# Side-chain swaps in a nanobody against a Bacillota methyltransferase

The target was the bifunctional 3-demethylubiquinone-9 3-methyltransferase/2-octaprenyl-6-hydroxy phenol methylase from Bacillota, or possibly one domain of it.

Target sequence: MSFNCPYFIDEFTQFVQSLKVKTALEVGYGSGELVEALHQAGIEAEGIDKSTELSNNKQAEYLYNVPWEDFIPTKKYDLVYSSGVIEHYLFSSEMNEFLKKITSFSKKYILTIAPNKNCIAYMNAKAKTTAPWKDELDFTPESLATIHDLAGLTVKQSGAMAAEWPRRFGPEPSEPYLVYCLAAASKATPKTAK

Starting nanobody, numbered sequentially rather than by an antibody scheme: QVQLQESGGGLVQAGGSLRLSCAASGNSYSLNYLGWYRQAPGKEREFVAAIRLSGKTEYADSVKGRFTISRDNAKNTVYLQMNSLKPEDTAVYYCASISSGYWGQGTQVTVSS

In silico complex, binder last:
């Protein structure tokens, strides 16, 4: 089950609408809530995930049970995006392989979304858990942008999202829970990290 | 568990026609989005055609106008009618459950000049 809050879903949908894209692919769709929201906004959105365990609609025609490593798309998409995925790749080679592969699915934009290292409420909750996500990577807008630049992508924009989300951790004002990087899909060779 | 069994491949002269069949079984989810991919020797597997349960179809640009995908939902069978065949259509053709990532064993199509 995804824990996306309603305000983030609306914020994400408006952001994607501003990109003027007709088609989108989510890599790691989880509950399917973001794909469904884009559908309702008139965008032809689809999703892939290695597991359907968290899916709210296991029968949806536009959600596929395929890991990204094995996916051979029927078309290229205007936007390829992921939320809650890139932080799992602890080694730069895995992260670069992920970015390279999902970029091959896109003809215009790549959008990645991950937890914000500057969200203290989230970082405190993470420090207290023994769950496997304790060891996932954390990003700032700048570090996420740098990863995309090193992968050979042209970064268009990076920043923070989900300003209302920290209510899951407490009522105090905080840095937004999520960071994002929007990049143009590139045919340039990925740069090698030093 | 998804099972996909292709048939109908063979040798045909350029300009000729073949009809491939894929008998599919599995849960309803795995049968929602079916298609054909192909792989020529030394090349990567590529998309050919797909069809959703609703009947909506998609085609690779290289086959538009020559190939027609259809399905019989009562028999859970998908067909690929291949007309105006060219030597570059020579490949192993795989039926796939696109929604679940499963592949059949493949059937060879060879188009002679």
């Amino acid at each position: 089950m995804s824990f996306n809050c309603p305000y983030f879903i609306d914020e994400f949908t408006q952001f994607v609408q501003s990109l003027k894209v007709k088609t989108a692919l989510e890599v790691g769709y989880g509950s399917g809530e973001l794909v469904e929201a884009l559908h309702q906004a008139g965008i032809e959105a689809e999703g892939i995930d290695k597991s359907t365990e968290l899916s709210n609609n296991k029968q949806a025609e536009y959600l596929y049970n395929v890991p990204w490593e094995d996916f051979i798309p029927t078309k290229k998409y205007d936007l390829v995006y992921s939320s809650g995925v890139i932080e799992h790749y602890l080694f730069s080679s895995e992260m670069n392989e992920f970015l390279k592969k999902i970029t091959s699915f896109s003809k215009k934009y790549i959008l990645t979304i991950a937890p914000n290292k500057n969200c203290i409420a989230y970082m405190n909750a993470k420090a207290k858990t023994t769950a496997p996500w304790k060891d996932e990577l954390d990003f700032t807008p700048e570090s996420l942008a740098t990863i995309h630049d090193l992968a050979g992508l042209t970064v268009k924009q990076s920043g923070a999202m989900a300003a209302e989300w920290p209510r899951r951790f407490g009522p105090e004002p905080s840095e937004p829970y999520l960071v994002y990087c929007l990049a143009a899909a590139s045919k340039a060779t990925p740069k090698t990290a030093k | 568990q998804v099972q996909l069994q292709e048939s109908g491949g063979g040798l045909v002269q350029a300009g000729g026609s073949l009809r491939l069949s894929c008998a599919a079984s599995g849960n309803s989810y795995s049968l929602n989005y079916l298609g054909w991919y192909r792989q020529a020797p030394g090349k990567e597997r590529e998309f050919v055609a797909a069809i959703r349960l609703s009947g909506k179809t998609e085609y690779a640009d290289s086959v538009k106008g020559r190939f027609t995908i259809s399905r019989d939902n009562a028999k859970n069978t998908v067909y690929l009618q291949m007309n105006s065949l060219k030597p570059e259509d020579t490949a192993v053709y795989y039926c796939a459950s696109i929604s679940s990532g499963y592949w059949g064993q493949g059937t060879q199509v060879t188009v002679s000049s």

All structures and outcomes here were computed, and none was tested by experiment.

Round 1. The first variant was Y29L/R52N, which was predicted to bind far more loosely than its parent sequence, the starting nanobody. In CDR1, Y29 had rested against target Q59 and N65 and hydrogen-bonded to the backbone of L63 and N65. In CDR2, R52 had formed a salt bridge with target E46 and hydrogen bonds to Y64 and the E61 backbone. The variant could not be placed reliably, and the effects of the swaps could not be separated.

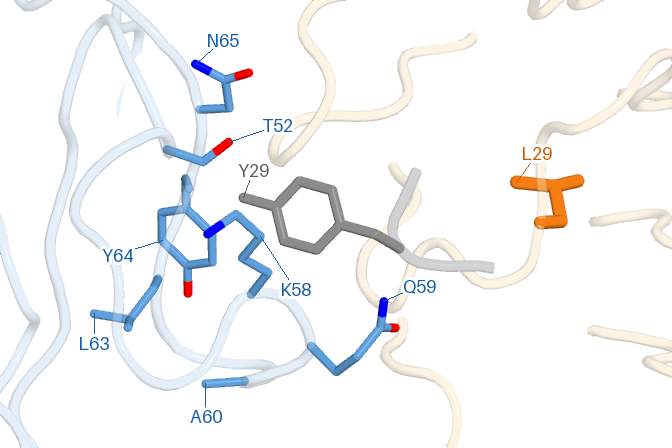
Y29L, with the variant laid onto the earlier pose, is shown with the old side chain gray, the new one orange, and target residues including Q59, L63 and N65 blue. The close-ups each come from a single predicted structure, whose polar contacts are dashed; a bond that most other predictions lack is treated as absent in the text.

Round 2. What S28Q/R52N did to predicted binding was reduce it sharply. Binder S28 in CDR1 had only grazed target Q59, so R52N, shared with the previous round, was the likelier cause. No dependable pose emerged, but a short, neutral asparagine could not reproduce the salt bridge to target E46.

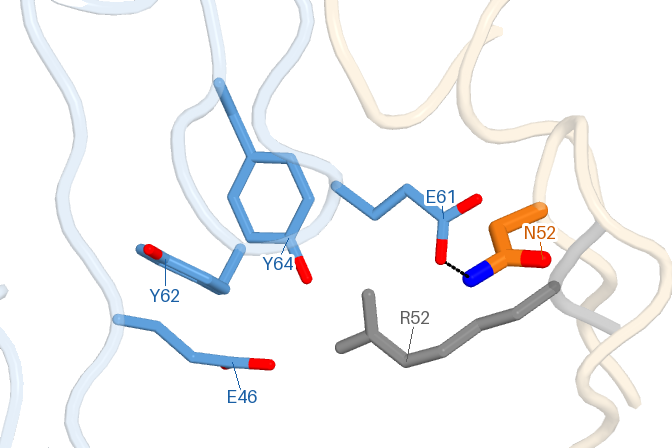
R52N is shown with target E46, E61, Y62 and Y64.

Round 3. With L53F, the target was expected to be held about as tightly as before, and the parent sequence was retained. Neither side chain at this CDR2 position made lasting contact with the target.

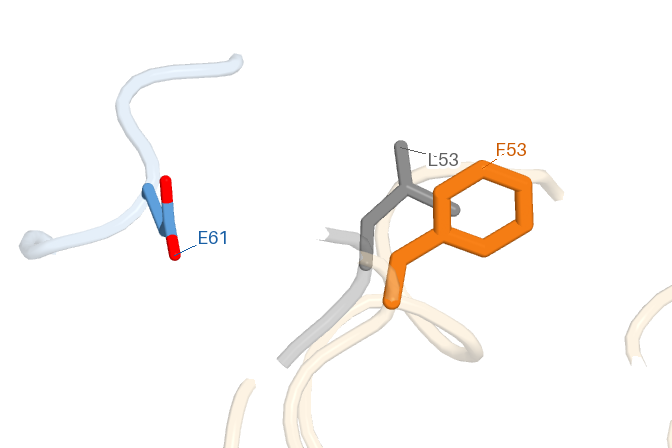
L53F is shown with target E61.

Round 4. The Y33G/R52D variant, built from the parent sequence, was predicted to be much the weaker binder. In CDR1, Y33 had packed against target Y64 and hydrogen-bonded to T74. Glycine removed its ring, while aspartate reversed the charge that had paired with target E46. Either could explain why the binding mode became uncertain.

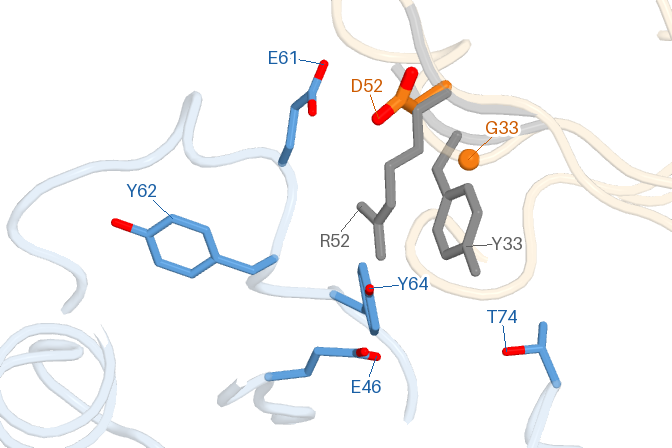
Y33G/R52D is laid onto the earlier pose, with target E46, E61, Y64 and T74.

Round 5. According to the prediction, Y33N/S99A likely diminished binding greatly. The variant had no reliable pose. Binder S99 in CDR3 had made a backbone-to-backbone hydrogen bond with target N65, which alanine could in principle keep, so suspicion fell mainly on the lost tyrosine.

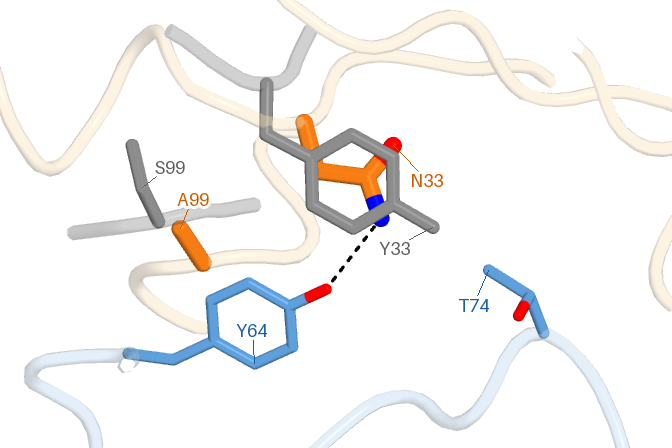
Y33N/S99A is shown with target Y64 and T74.

Round 6. Y33Q was evaluated alone, and the result was a far looser binder in the model. This swap sufficed to leave the pose undefined. Glutamine can form hydrogen bonds but has no aromatic face, which suggested that the ring's packing against target Y64 was what mattered.

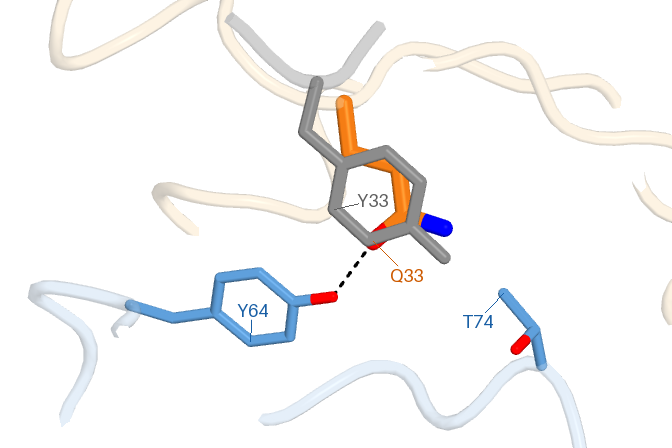
Y33Q is shown with target Y64 and T74.

Round 7. What E58D did to predicted binding was improve it, and the swap entered the parent sequence. In CDR2, E58 had hydrogen-bonded to target T74. The shorter aspartate made no persistent contact, and binder Y33 also lost its hydrogen bond to T74. These losses did not explain the gain.

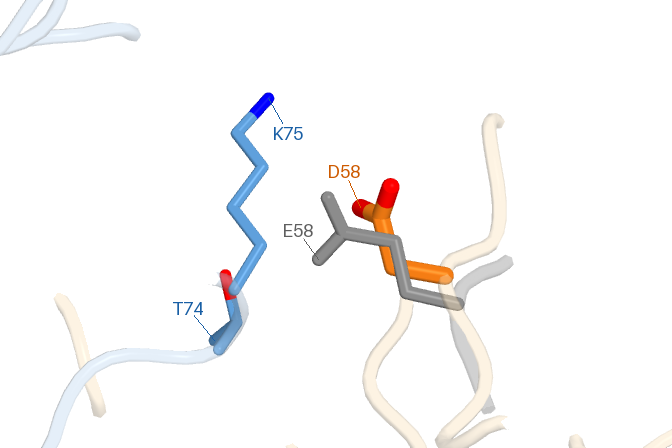
E58D is shown with target T74 and K75.

Round 8. With N32L/Y102N, the target was expected to be held more tightly, and both swaps were carried forward. In CDR1, N32 had only brushed target E61, whereas leucine packed against it, plausibly using the glutamate's nonpolar stem. Position 102 in CDR3 had no stable contact before or after. The contacts pointed to L32, although it was not tested alone.

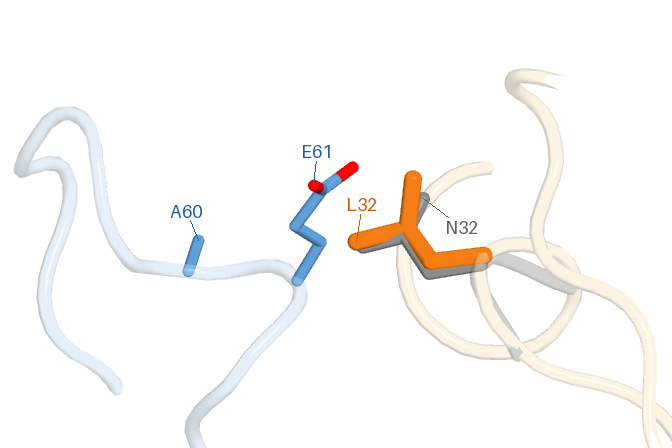
N32L is shown with target A60 and E61.

Round 9. Built from that parent sequence, Y29R/L53I was the stronger binder in the prediction and became the new parent. Binder Y29 by then lay against target L54, and arginine kept this packing while giving up the hydrogen bonds to the target's L63 and N65 backbone. Binder I53 only skimmed target E61, but its neighbors engaged that residue, R52 through new packing and S54 through a hydrogen bond. A better-seated CDR2 may have been responsible, though neither swap could be credited individually.

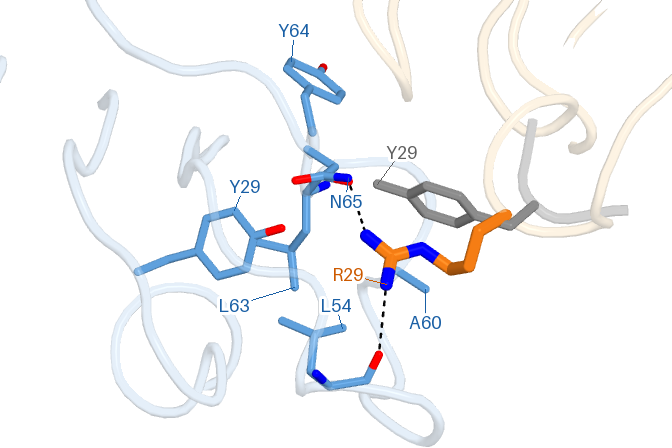
Binder Y29R is shown with target residues including L54, L63 and N65.

Round 10. From what the model indicated, Y33D likely diminished binding severely. The tyrosine had lain against target Y64 and T74, whereas the aspartate met target L137 in a different pose. A small, charged side chain apparently could not sustain the original arrangement.

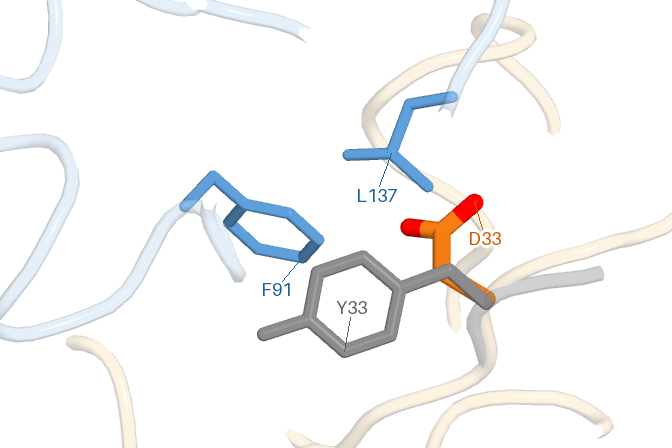
Y33D is shown with target F91 and L137, with the old binder laid onto the new pose.

Round 11. Next came Y33R/R52V, computed to be a far looser binder than the parent sequence. It removed both the ring that met target Y64 and T74 and the arginine that engaged target E46, E61, Y62 and Y64. No trustworthy pose remained, and the new arginine at binder position 33 evidently did not compensate.

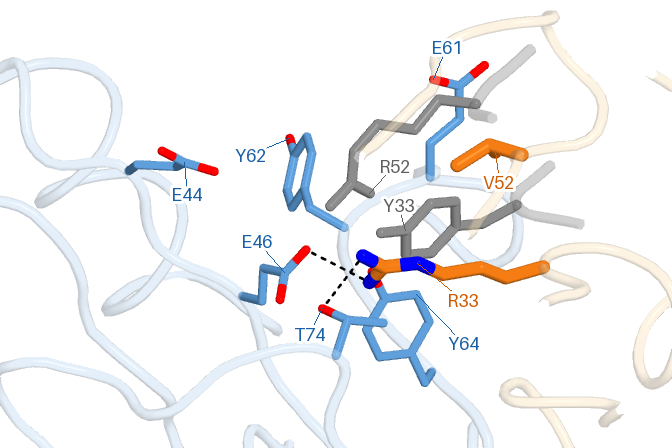
Y33R/R52V is shown with target residues including E46, E61, Y64 and T74.

Round 12. The effect of L32R on predicted binding was to reduce it. Both side chains packed against target A60 and E61, so the contacts offered no clear cause. Leucine may have fitted this patch better, since arginine formed no salt bridge despite the nearby glutamate.

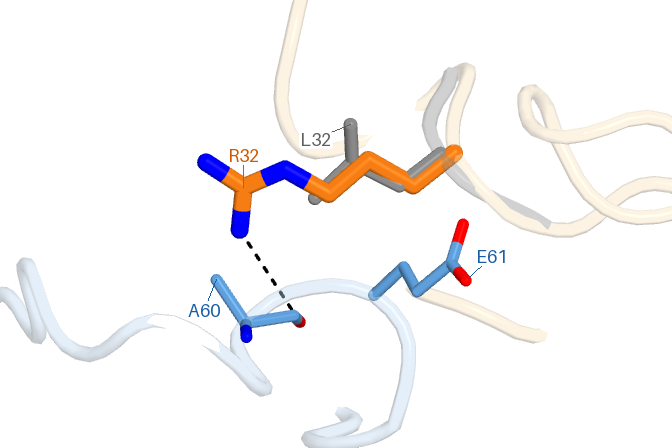
L32R is shown with target A60 and E61.

Round 13. With S54D, the target was expected to be held far more weakly. Binder S54 had hydrogen-bonded to target E61, and aspartate instead set a negative charge beside that carboxylate. Repulsion was the probable cause, and the return of the hydrogen bond from binder Y33 to target T74 did not offset it.

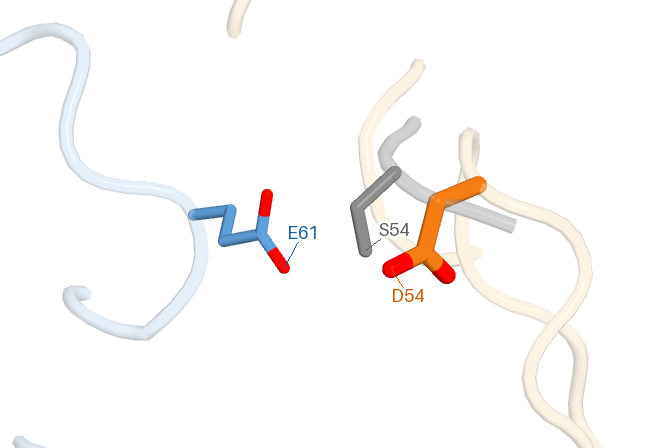
S54D is shown with target E61.

Round 14. The K56H/G101R variant was modelled as a much weaker binder than its parent sequence. In CDR2, histidine lost the faint contact of K56 with target Y62. In CDR3, G101 had scarcely met target N65 and V66, whereas arginine packed against V66, P67 and D70 and formed a salt bridge with D70. However, binder R29 left target L54, and binder I98 moved from target Y64 to T74. The new contacts may have come at the expense of more useful ones.

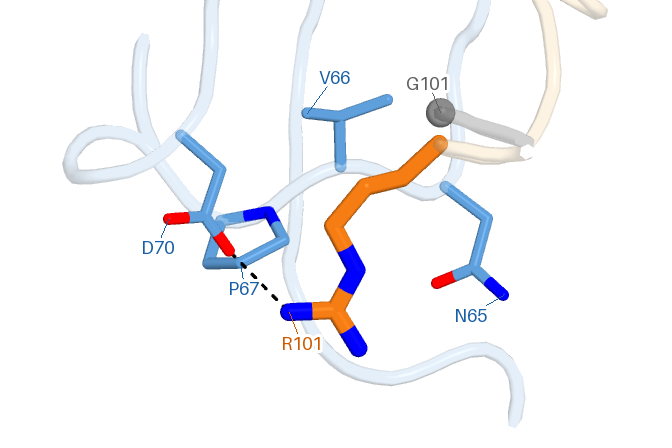
G101R is shown with target N65, V66, P67 and D70.

Round 15. By the model's account, Y33D/S99K likely diminished binding greatly. With the pose unresolved, the fate of the backbone bond between binder position 99 and target N65 was unknown. Y33D alone had already been very damaging, so little could be learned about the lysine.

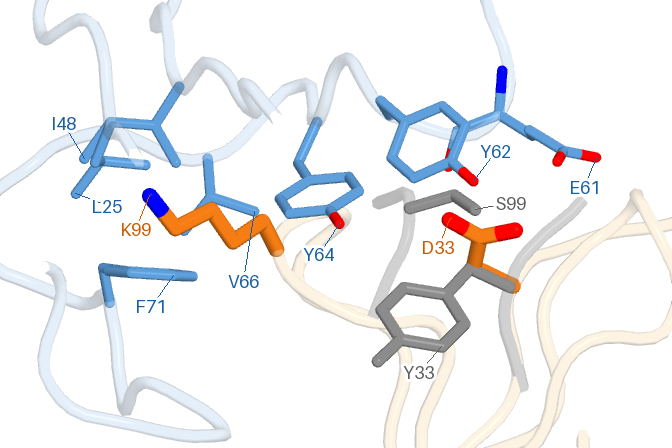
Y33D/S99K is laid onto the earlier pose, with target residues including E61, Y62 and Y64.

Round 16. R29F/S99K was evaluated next and gave a far looser binder in the prediction. Phenylalanine lay against target Q59 and N65 rather than L54. Lysine kept the backbone bond to target N65, packed against Y64 and hydrogen-bonded to the backbone of A60, E61 and L63. Binder R52 gained a salt bridge to target E61 but lost its packing with Y62, and binder L32 came away from target A60 and E61. The long lysine may have displaced L32, although R29F could also have contributed.

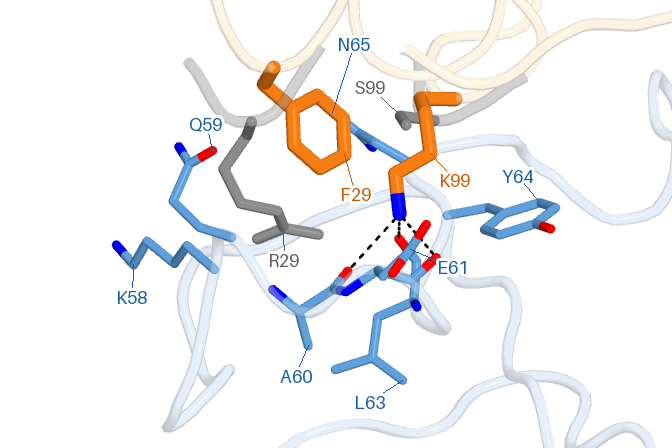
R29F/S99K is shown with target residues including Q59, A60, E61 and N65.

Round 17. With I98L/S99T, the target was expected to be held about equally tightly, and the parent sequence stayed. In CDR3, I98 had packed against target Y64, which leucine touched only lightly. Threonine kept the backbone bond to target N65 and added packing with E61 and Y64, while binder Y33 and W103 lost their packing with target T74 and I72, respectively. Gains and losses seemed to cancel.

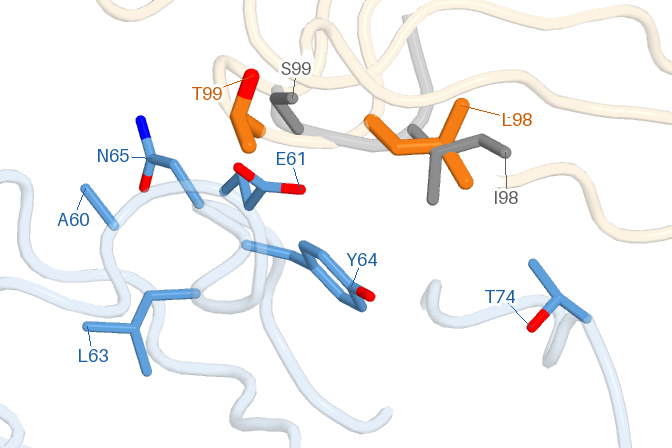
I98L/S99T is shown with target residues including E61, Y64, N65 and T74.

Round 18. Built from the same parent sequence, R29G/Y33F was predicted to be much the weaker binder. Glycine gave up the packing with target L54 and merely grazed Q59, while phenylalanine still met target Y64 and T74. Binder L32, R52 and I98 lost their packing with target A60, Y62 and Y64, respectively. Glycine may have loosened CDR1, but a role for the missing tyrosine hydroxyl could not be excluded.

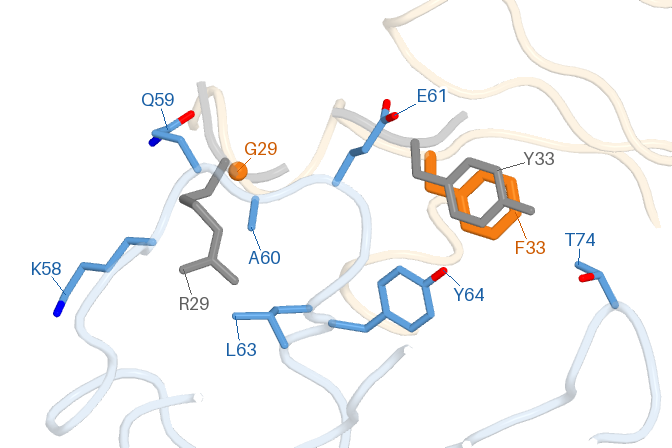
R29G/Y33F is shown with target residues including Q59, A60, Y64 and T74.

The best design was the parent sequence established in round 9. It carried Y29R/N32L/L53I/E58D/Y102N and was predicted to bind far better than the starting nanobody, with a confidently modelled interface.

Final sequence: QVQLQESGGGLVQAGGSLRLSCAASGNSRSLLYLGWYRQAPGKEREFVAAIRISGKTDYADSVKGRFTISRDNAKNTVYLQMNSLKPEDTAVYYCASISSGNWGQGTQVTVSS

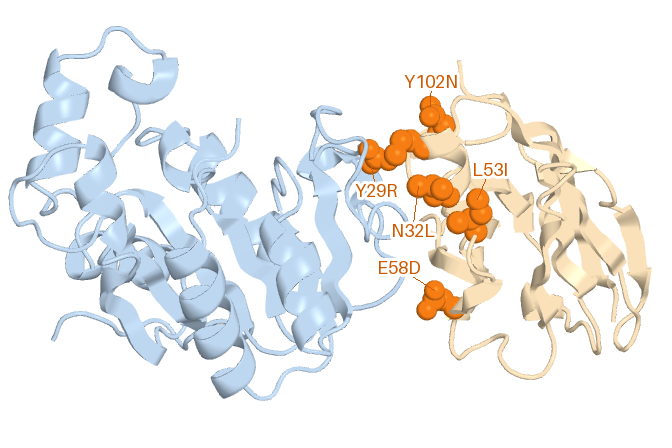
The whole final complex is shown with the target pale blue, the binder pale orange, and side chains that differ from the start as orange spheres.

Against this target, the predictions favored an aromatic ring at binder position 33, lying against target Y64 and T74. They also appeared to favor arginine at 52, spanning target E46, E61, Y62 and Y64, although it was only ever replaced alongside another swap. Around this core, the preferred design had leucine at 32 against target A60 and E61, a small neutral hydrogen-bond donor at 54 for E61, and a long side chain at 29 reaching target L54. Aspartate was preferred to glutamate at binder position 58, for no evident reason.

In CDR3, the predictions favored an aliphatic residue at 98 near target Y64 and a small one at 99, serine or threonine, whose backbone paired with target N65. Framework Y37 and W103 covered target I72, and F47 met target T74, though none was varied. The computed outcomes argued against nonaromatic residues at binder position 33, negative charge at 54 and arginine at 32. More tentatively, they argued against long basic residues at 99 or 101, whose new contacts came with the loss of existing packing.